# Mutations in a minibinder against LptC

The starting design was an 83-residue minibinder that the prediction could not seat reliably on its target, the lipopolysaccharide export system protein LptC.

Target sequence: MNQFRWTSLVPLITMAALAGVTYWLLQATRPHQDEGLIKPKQHTPDYFADNFSVSELDQSGSTQYRLTAANLVHYEDDEVSDLIRPAMRAFQPAKPVVTATGDTGKVNGDVSIVDLYGNARIVREAGGGDPRMQADSSHFRVLVNDDVIETEKPVKLQRGQSIMTASGMNYNNVTRVIQLFGNVRGAIAPADSGGSQ

Starting design: DELIEFEADDDGNLTMRFFYYPVHDDDDGEIKEGEISVNIKGMSDKEKEETIEKILKILKKNGAKVDDDLIDQLRFLFYFIHV

Predicted structure:
């Protein structure tokens, strides 16, 4: 039987034991995972802008969208910005500009959703064979990537001399189709019915 | 020239009120009123066009001028209302 010199292993075993005890003490004294890993993000402003303006360009270099506001406050936790007197403009070649406005608004971090609150209004000026169109509500949501404006709030639609009311609306600016939902009523004048002069 | 007043409920009932000057009536330009109600819930585009044609026939029989403006007004109502 080979005699192992046990005294030559004592330093190694002692160092392993100390490392093991140190390791277990570190684990036992570690802060709770909640405490040491993640601080809740605070809803605090991280930047401001006065006379805010941003434009998105299409592949040809032409303006596709423009968002403006008198004031913008950006928040770190949700990356949402609060807006004062927001205006969203949508451009299409050879079509009248569509403008959506409100007293206040919110925009998300990637500018895919813009909410407009307080005297919210959509205007498409007359042109291209279409009469002037205006919609008024307490709230409009702009789905920027779909080029859609919608509300689930009461809405008044004025198109030329025609006036309509509903409990909700969806406007698709790609197709230029307006859909009204819920208790829809109104009066349609002949000059507004699709571009007959 | 003619005005269409309308309302639609959540059950799909569309009520239309037509105000028109009768074509065959030479009186003092007296406006006539007609009312037509239809249910549009779940209508296909084919059914919408068929219904518009029926409404136009009814209006013509009652003295309304059937022109492109009236056709466009009815198409606007049937395609603009979502129930």
């Amino acid at each position: 039987m080979n005699q192992f010199r046990w005294t030559s292993l004592v330093p190694l075993i002692t160092m392993a034991a100390l490392a093991g005890v140190t390791y277990w003490l570190l684990q036992a004294t570690r802060p709770h995972q909640d405490e040491g890993l993640i601080k809740p993000k605070q809803h605090t402003p991280d930047y401001f802008a006065d006379n805010f303006s941003v434009s998105e360009l299409d592949q040809s270099g032409s303006t596709q969208y423009r968002l403006t506001a008198a004031n913008l406050v950006h928040y770190e936790d949700d990356e949402v910005s609060d807006l004062i007197r927001p205006a969203m403009r949508a451009f299409q070649p050879a079509k009248p500009v569509v403008t959506a406005t409100g007293d206040t608004g919110k925009v998300n971090g990637d500018v895919s959703i813009v909410d407009l609150y307080g005297n919210a209004r959509i205007v498409r000026e007359a042109g291209g064979g279409d009469p002037r169109m205006q919609a008024d509500s307490s709230h409009f949501r702009v789905l920027v990537n779909d080029d859609v404006i919608e509300t689930e709030k009461p809405v008044k639609l004025q198109r030329g001399q025609s006036i309509m009311t509903a409990s909700g609306m969806n406007y698709n600016n790609v197709t230029r189709v307006i859909q009204l939902f819920g208790n829809v009523r109104g009066a349609i004048a002949p000059a507004d019915s699709g571009g007959s002069q | 020239d003619e005005l269409i007043e309308f309302e639609a409920d959540d059950d799909g009932n569309l009520t239309m009120r037509f105000f028109y000057y009768p074509v065959h009536d030479d009186d003092d330009g007296e406006i006539k009123e007609g009312e037509i109600s239809v249910n549009i819930k779940g209508m296909s585009d084919k059914e919408k066009e068929e219904t518009i044609e029926k409404i136009l026939k009814i209006l013509k029989k009652n003295g309304a001028k059937v022109d492109d403006d009236l056709i466009d007004q009815l198409r606007f109502l049937f395609y603009f209302i979502h129930v």

All structures and effects on binding here are a prediction model's presumably reasonable guesses, and none was measured.

## L77P

The first round replaced L77, in the binder's second helix, with proline. Without a settled pose, the leucine had no assignable contacts. The best guess from modeling was that L77P left binding about unchanged. The variant could not be placed either, so the starting sequence remained the working design.

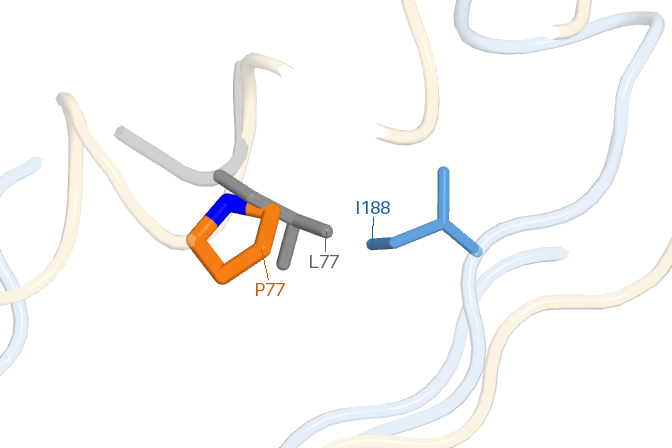
L77P beside target I188, with the old side chain gray, the new one orange and the target blue. Dashes in these pictures mark polar contacts in a single prediction; the text follows the consensus of the predictions, so the two can differ.

## F80T

Binder F80, in the same helix and also without known partners, became threonine. The modeled complex suggested that F80T greatly tightened binding. The binder now had a definite pose, with T80 against target I178 and L180 and a backbone hydrogen bond to L180. The smaller side chain probably let the backbone approach a strand that the ring had held it away from. F80T was carried forward.

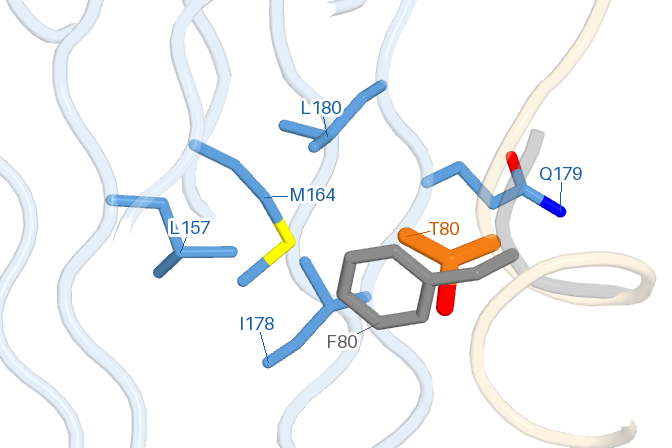
F80T with target M164, I178, Q179 and L180.

## A8F

A8, on the binder's first strand, shared a backbone hydrogen bond with target V184. For A8F, the predicted call was sharply reduced binding. F8 kept that bond and leaned on V184, but binder L3 lost contact with target A189. The bulky ring may have shifted the paired strands, so alanine stayed.

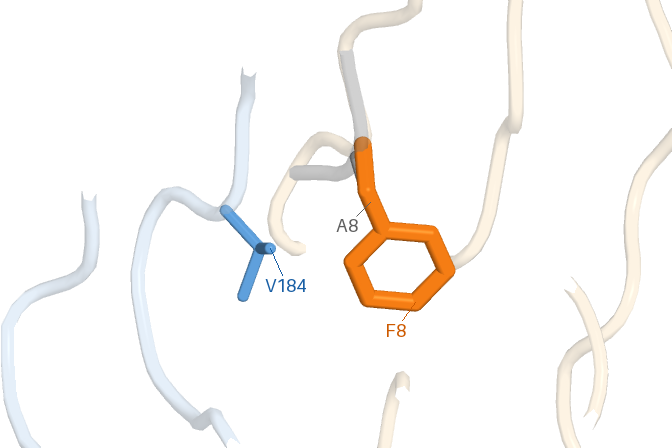
A8F next to target V184.

## F6Q

Binder F6, on the same strand, lay against target M164 and the stretch from V184 to I188, its backbone paired with G186. The F6Q variant was predicted to be a far worse binder than the working design. Glutamine kept the backbone bond but rested only on R185, while binder I81 gained contact with target M164. A polar amide likely could not replace the ring's cover of this hydrophobic surface. F6 was retained.

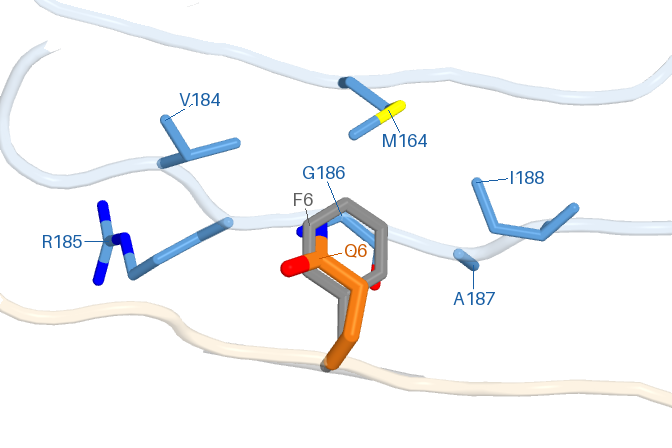
F6Q with target M164 and V184 through I188.

## E5K

E5K reversed the charge of a binder strand residue that only grazed target G186 and A187. In the model, the variant performed like the working design and was not adopted. Lysine stayed just as peripheral, which probably explains the indifference to charge, although binder Q73 lost its hydrogen bond to the backbone of target I188.

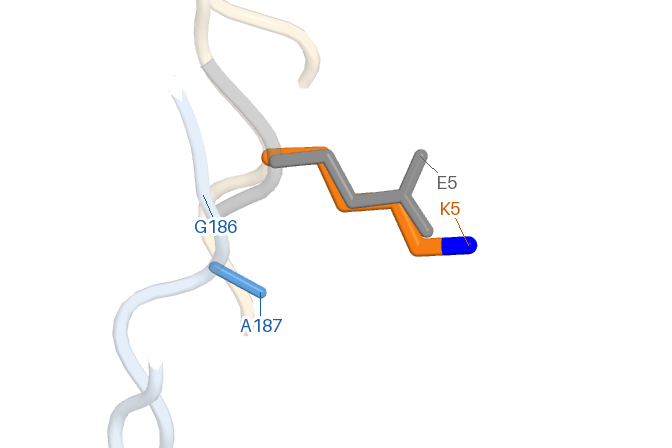
E5K beside target G186 and A187.

## D69E

D69, in the binder's second helix, made only glancing contact with target P190 and A191. With D69E, computed binding held steady. The longer side chain reached P190 and hydrogen-bonded to the A191 backbone, while binder Q73 lost its bond to target I188. Gain and loss may have canceled, and D69 stayed.

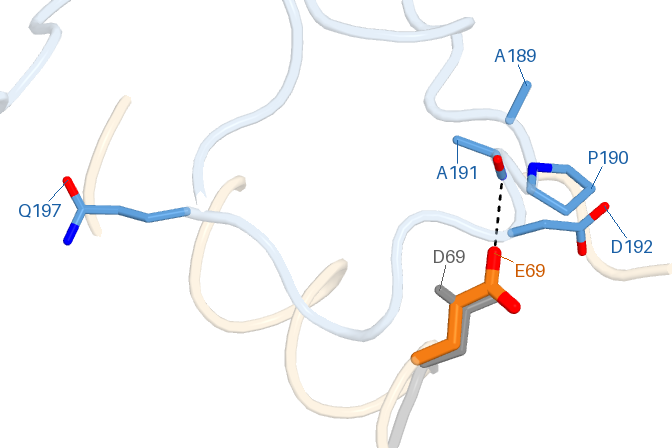
D69E near target A189, P190, A191 and D192.

## F76Y

F76Y added a hydroxyl to a ring on the binder's second helix that rested on target R159, M164 and I188. The model's guess was that it weakened binding. Tyrosine kept the same partners, while binder L3 came away from target A189. The hydroxyl may have been poorly accommodated in a largely nonpolar contact. The mutation was dropped.

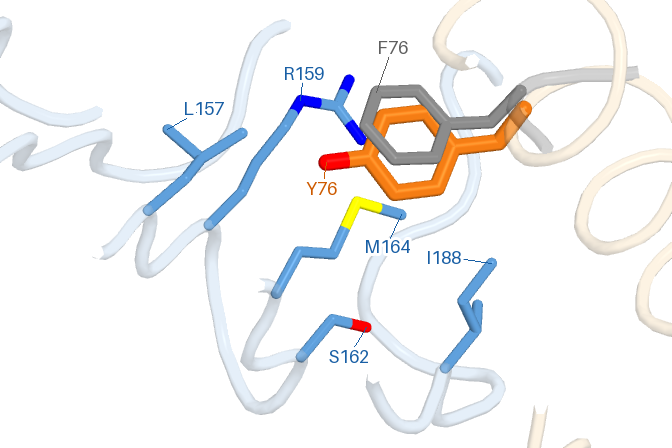
F76Y among target R159, M164 and I188.

## F6R

This round put arginine in place of binder F6, whose ring covered target M164 and the strand from V184 to I188. Modeling suggested that F6R greatly loosened binding relative to the working design. No dependable pose remained, so there were no new contacts to read. A flexible, charged side chain presumably suited this hydrophobic patch badly, and F6 stayed.

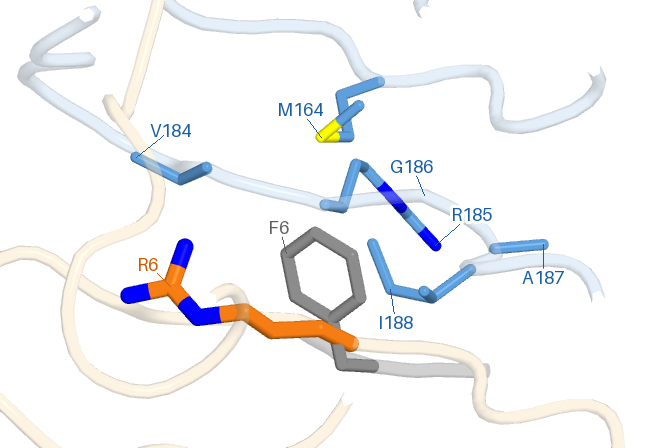
F6R laid onto the earlier design's pose, with target M164 and V184 through I188.

## H82M

H82, in the binder's C-terminal loop, touched and hydrogen-bonded to target Q179 and paired its backbone with L180. The prediction for H82M was enhanced binding. Methionine gave up the hydrogen bond to Q179 but kept the packing and the backbone pairing, and binder Q73 gained contact with target S193. A flexible, nonpolar chain may have fitted along Q179 better than the ring did. H82M joined F80T in the working design.

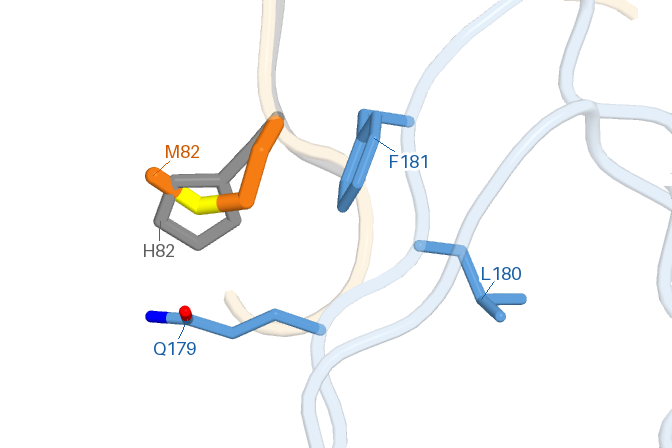
H82M with target Q179, L180 and F181.

## Q73W

Q73, in the binder's second helix, hydrogen-bonded to the backbone of target I188 and A189, lay against I188, and both touched and bonded to S193. The Q73W variant was a worse predicted binder than the working design. Tryptophan contacted target S162, I188 and S193 without those hydrogen bonds. Binder I4 gained target P190, but binder F6 and F76 lost their contacts with V184 and I188, respectively. The indole likely sacrificed polar anchoring and disturbed its neighbors, so Q73 was kept.

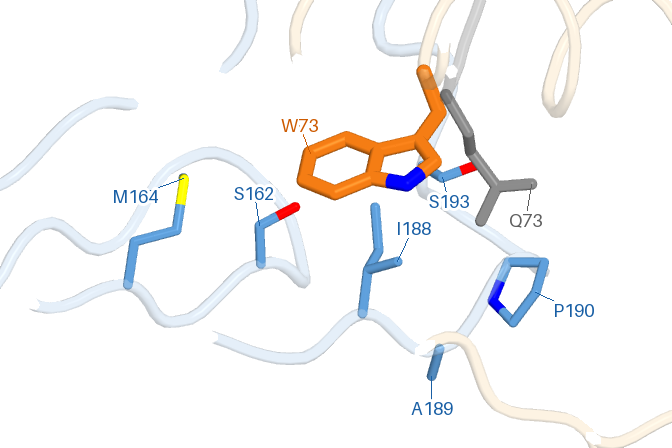
Q73W with target S162, I188, A189 and S193.

## F6Y

F6Y added a hydroxyl to the binder ring lying on target M164, V184, R185, G186 and I188. As modeled, the variant underperformed the working design by a wide margin and was set aside. Tyrosine kept the backbone bond to G186 and picked up A187 but lost V184 and I188. Binder Q73 also lost its bonds to target I188 and A189 and its packing against S193. Together with glutamine and arginine, this suggested that the site resists polar groups even on an aromatic ring.

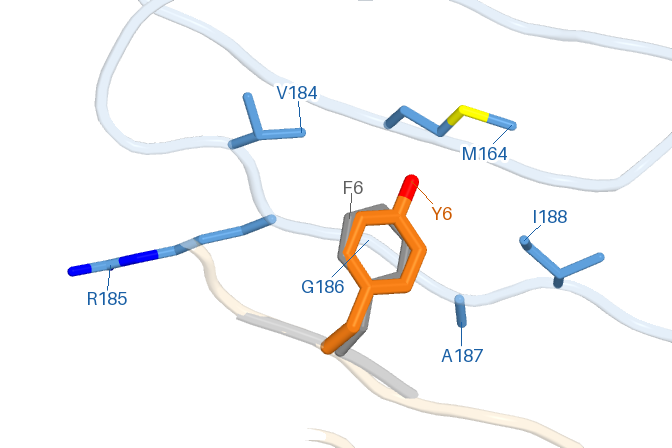
F6Y against target M164 and V184 through I188.

## E2T

E2, in the binder's N-terminal loop, only brushed target I188, A189 and P190. When E2T was tried, binding rose, per the model. Threonine remained at the fringe, near I188 and P190, and the contacts did not explain the gain. E2T was carried forward with F80T/H82M.

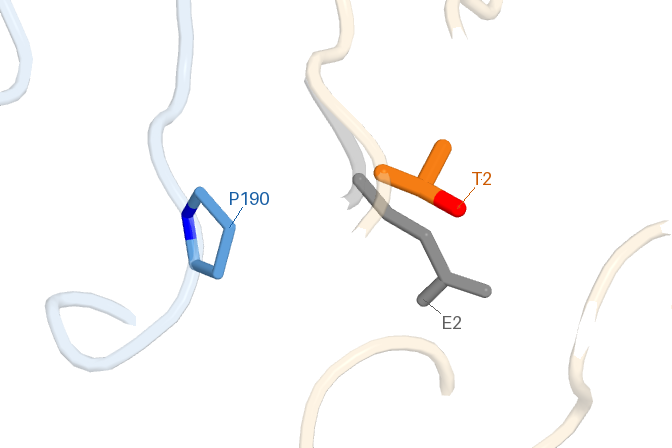
E2T near target P190.

## F76W

F76W enlarged the binder ring that sat on target R159, M164 and I188. The computed guess was that binding stayed about the same. Tryptophan kept those partners and added M133, L157 and S162. Binder D72 formed a salt bridge with target R159, and binder T80 traded target I178 for M164. The site apparently had room for a larger ring, which pointed to the hydroxyl as tyrosine's problem. F76 remained in the working design.

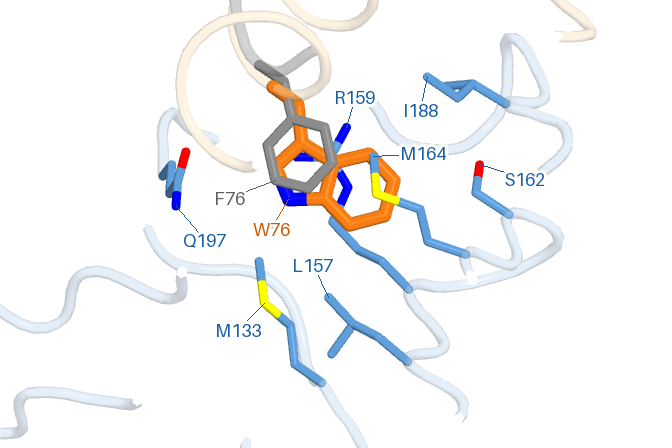
F76W among target M133, L157, R159, S162, M164 and I188.

## T80W

Binder T80, nestled against target I178 and L180, became tryptophan. The modeled complex indicated much looser binding than in the working design. W80 kept the backbone bond to L180 but no longer packed against that residue, lying on V177 and I178 instead. As with the original phenylalanine, a large ring probably did not fit where threonine did. T80 stayed.

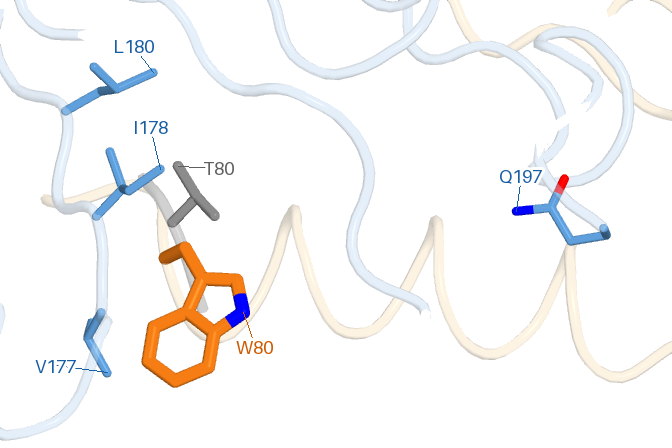
T80W with target V177, I178 and L180.

## I81V

I81V shortened a residue in the binder's C-terminal loop that rested on target V184. The predicted call was no real effect on binding. Valine held the same contact, so isoleucine's extra carbon seemed dispensable. The working design kept I81.

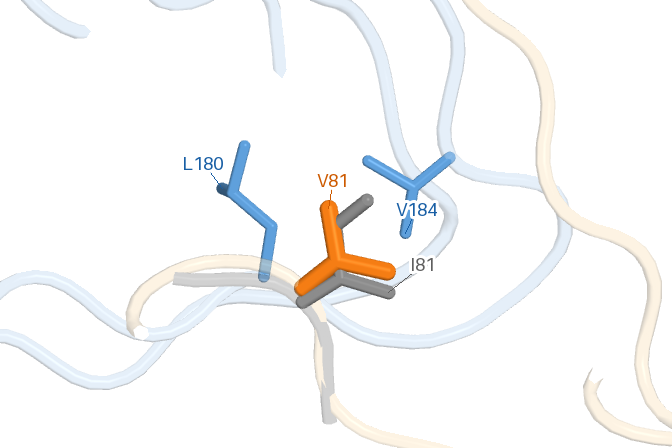
I81V beside target L180 and V184.

## I81R

I81R put a long, charged side chain at the same binder position, against target V184. This variant was expected to be a far worse binder than the working design. R81 moved to target Q179 and paired its backbone with L180. Binder M82 took over the V184 contact, binder V83 also bonded to L180, and binder T80 lost its hold on I178 and L180. The tail likely shifted register to keep the charge off a hydrophobic spot, and the mutation was rejected.

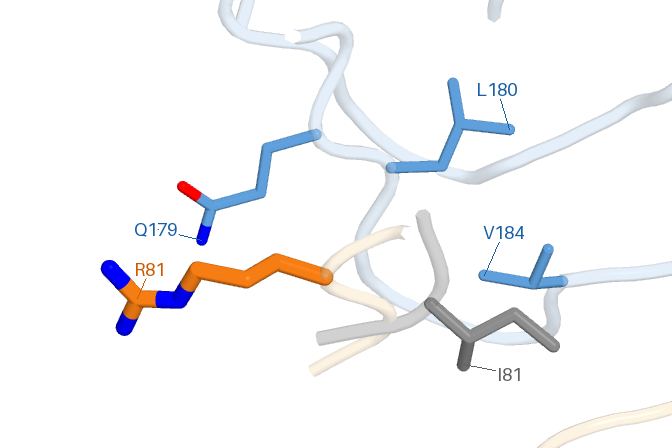
I81R with target Q179, L180 and V184.

## E2T/F80T/H82M

The best design overall carried E2T/F80T/H82M. It had a confidently modeled interface and was predicted to bind far better than the start.

Final design: DTLIEFEADDDGNLTMRFFYYPVHDDDDGEIKEGEISVNIKGMSDKEKEETIEKILKILKKNGAKVDDDLIDQLRFLFYTIMV

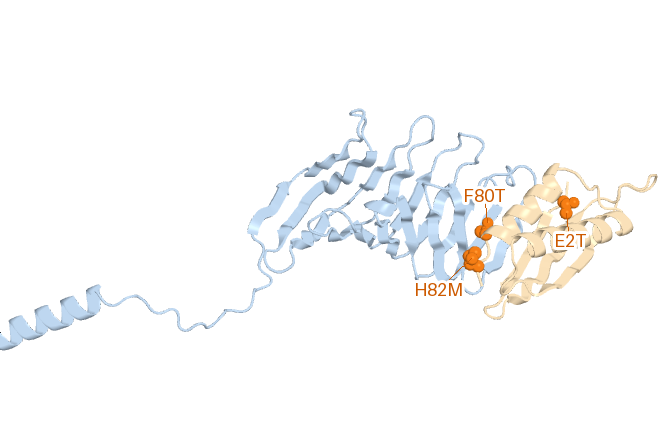
The whole final complex, with the target pale blue, the binder pale orange and the side chains of E2T/F80T/H82M as orange spheres.

The predictions favored a binder that paired its backbone with LptC's strands and covered the nonpolar side chains beside them. Binder I4, F6 and A8 paired with target I188, G186 and V184, while binder T80 and M82 bonded to target L180. Binder F6, F76, L77 and I81 covered the patch formed by target M164, V184 and I188. Polar support came from binder Q73 bonding to the target backbone at I188 and A189, binder D10 doing so at N183, and a salt bridge from binder E7 to target R185.

On the binder, the models preferred phenylalanine at position 6, small residues at 8 and 80, and hydrogen-bonding glutamine at 73. Phenylalanine or tryptophan served at 76, and isoleucine or valine at 81. Methionine at 82 and threonine at 2 helped for less clear reasons, while the mutations at 5 and 69 mattered little. The predictions argued against polar or charged groups at 6, tyrosine at 76, arginine at 81, and bulky rings at 8, 73 or 80.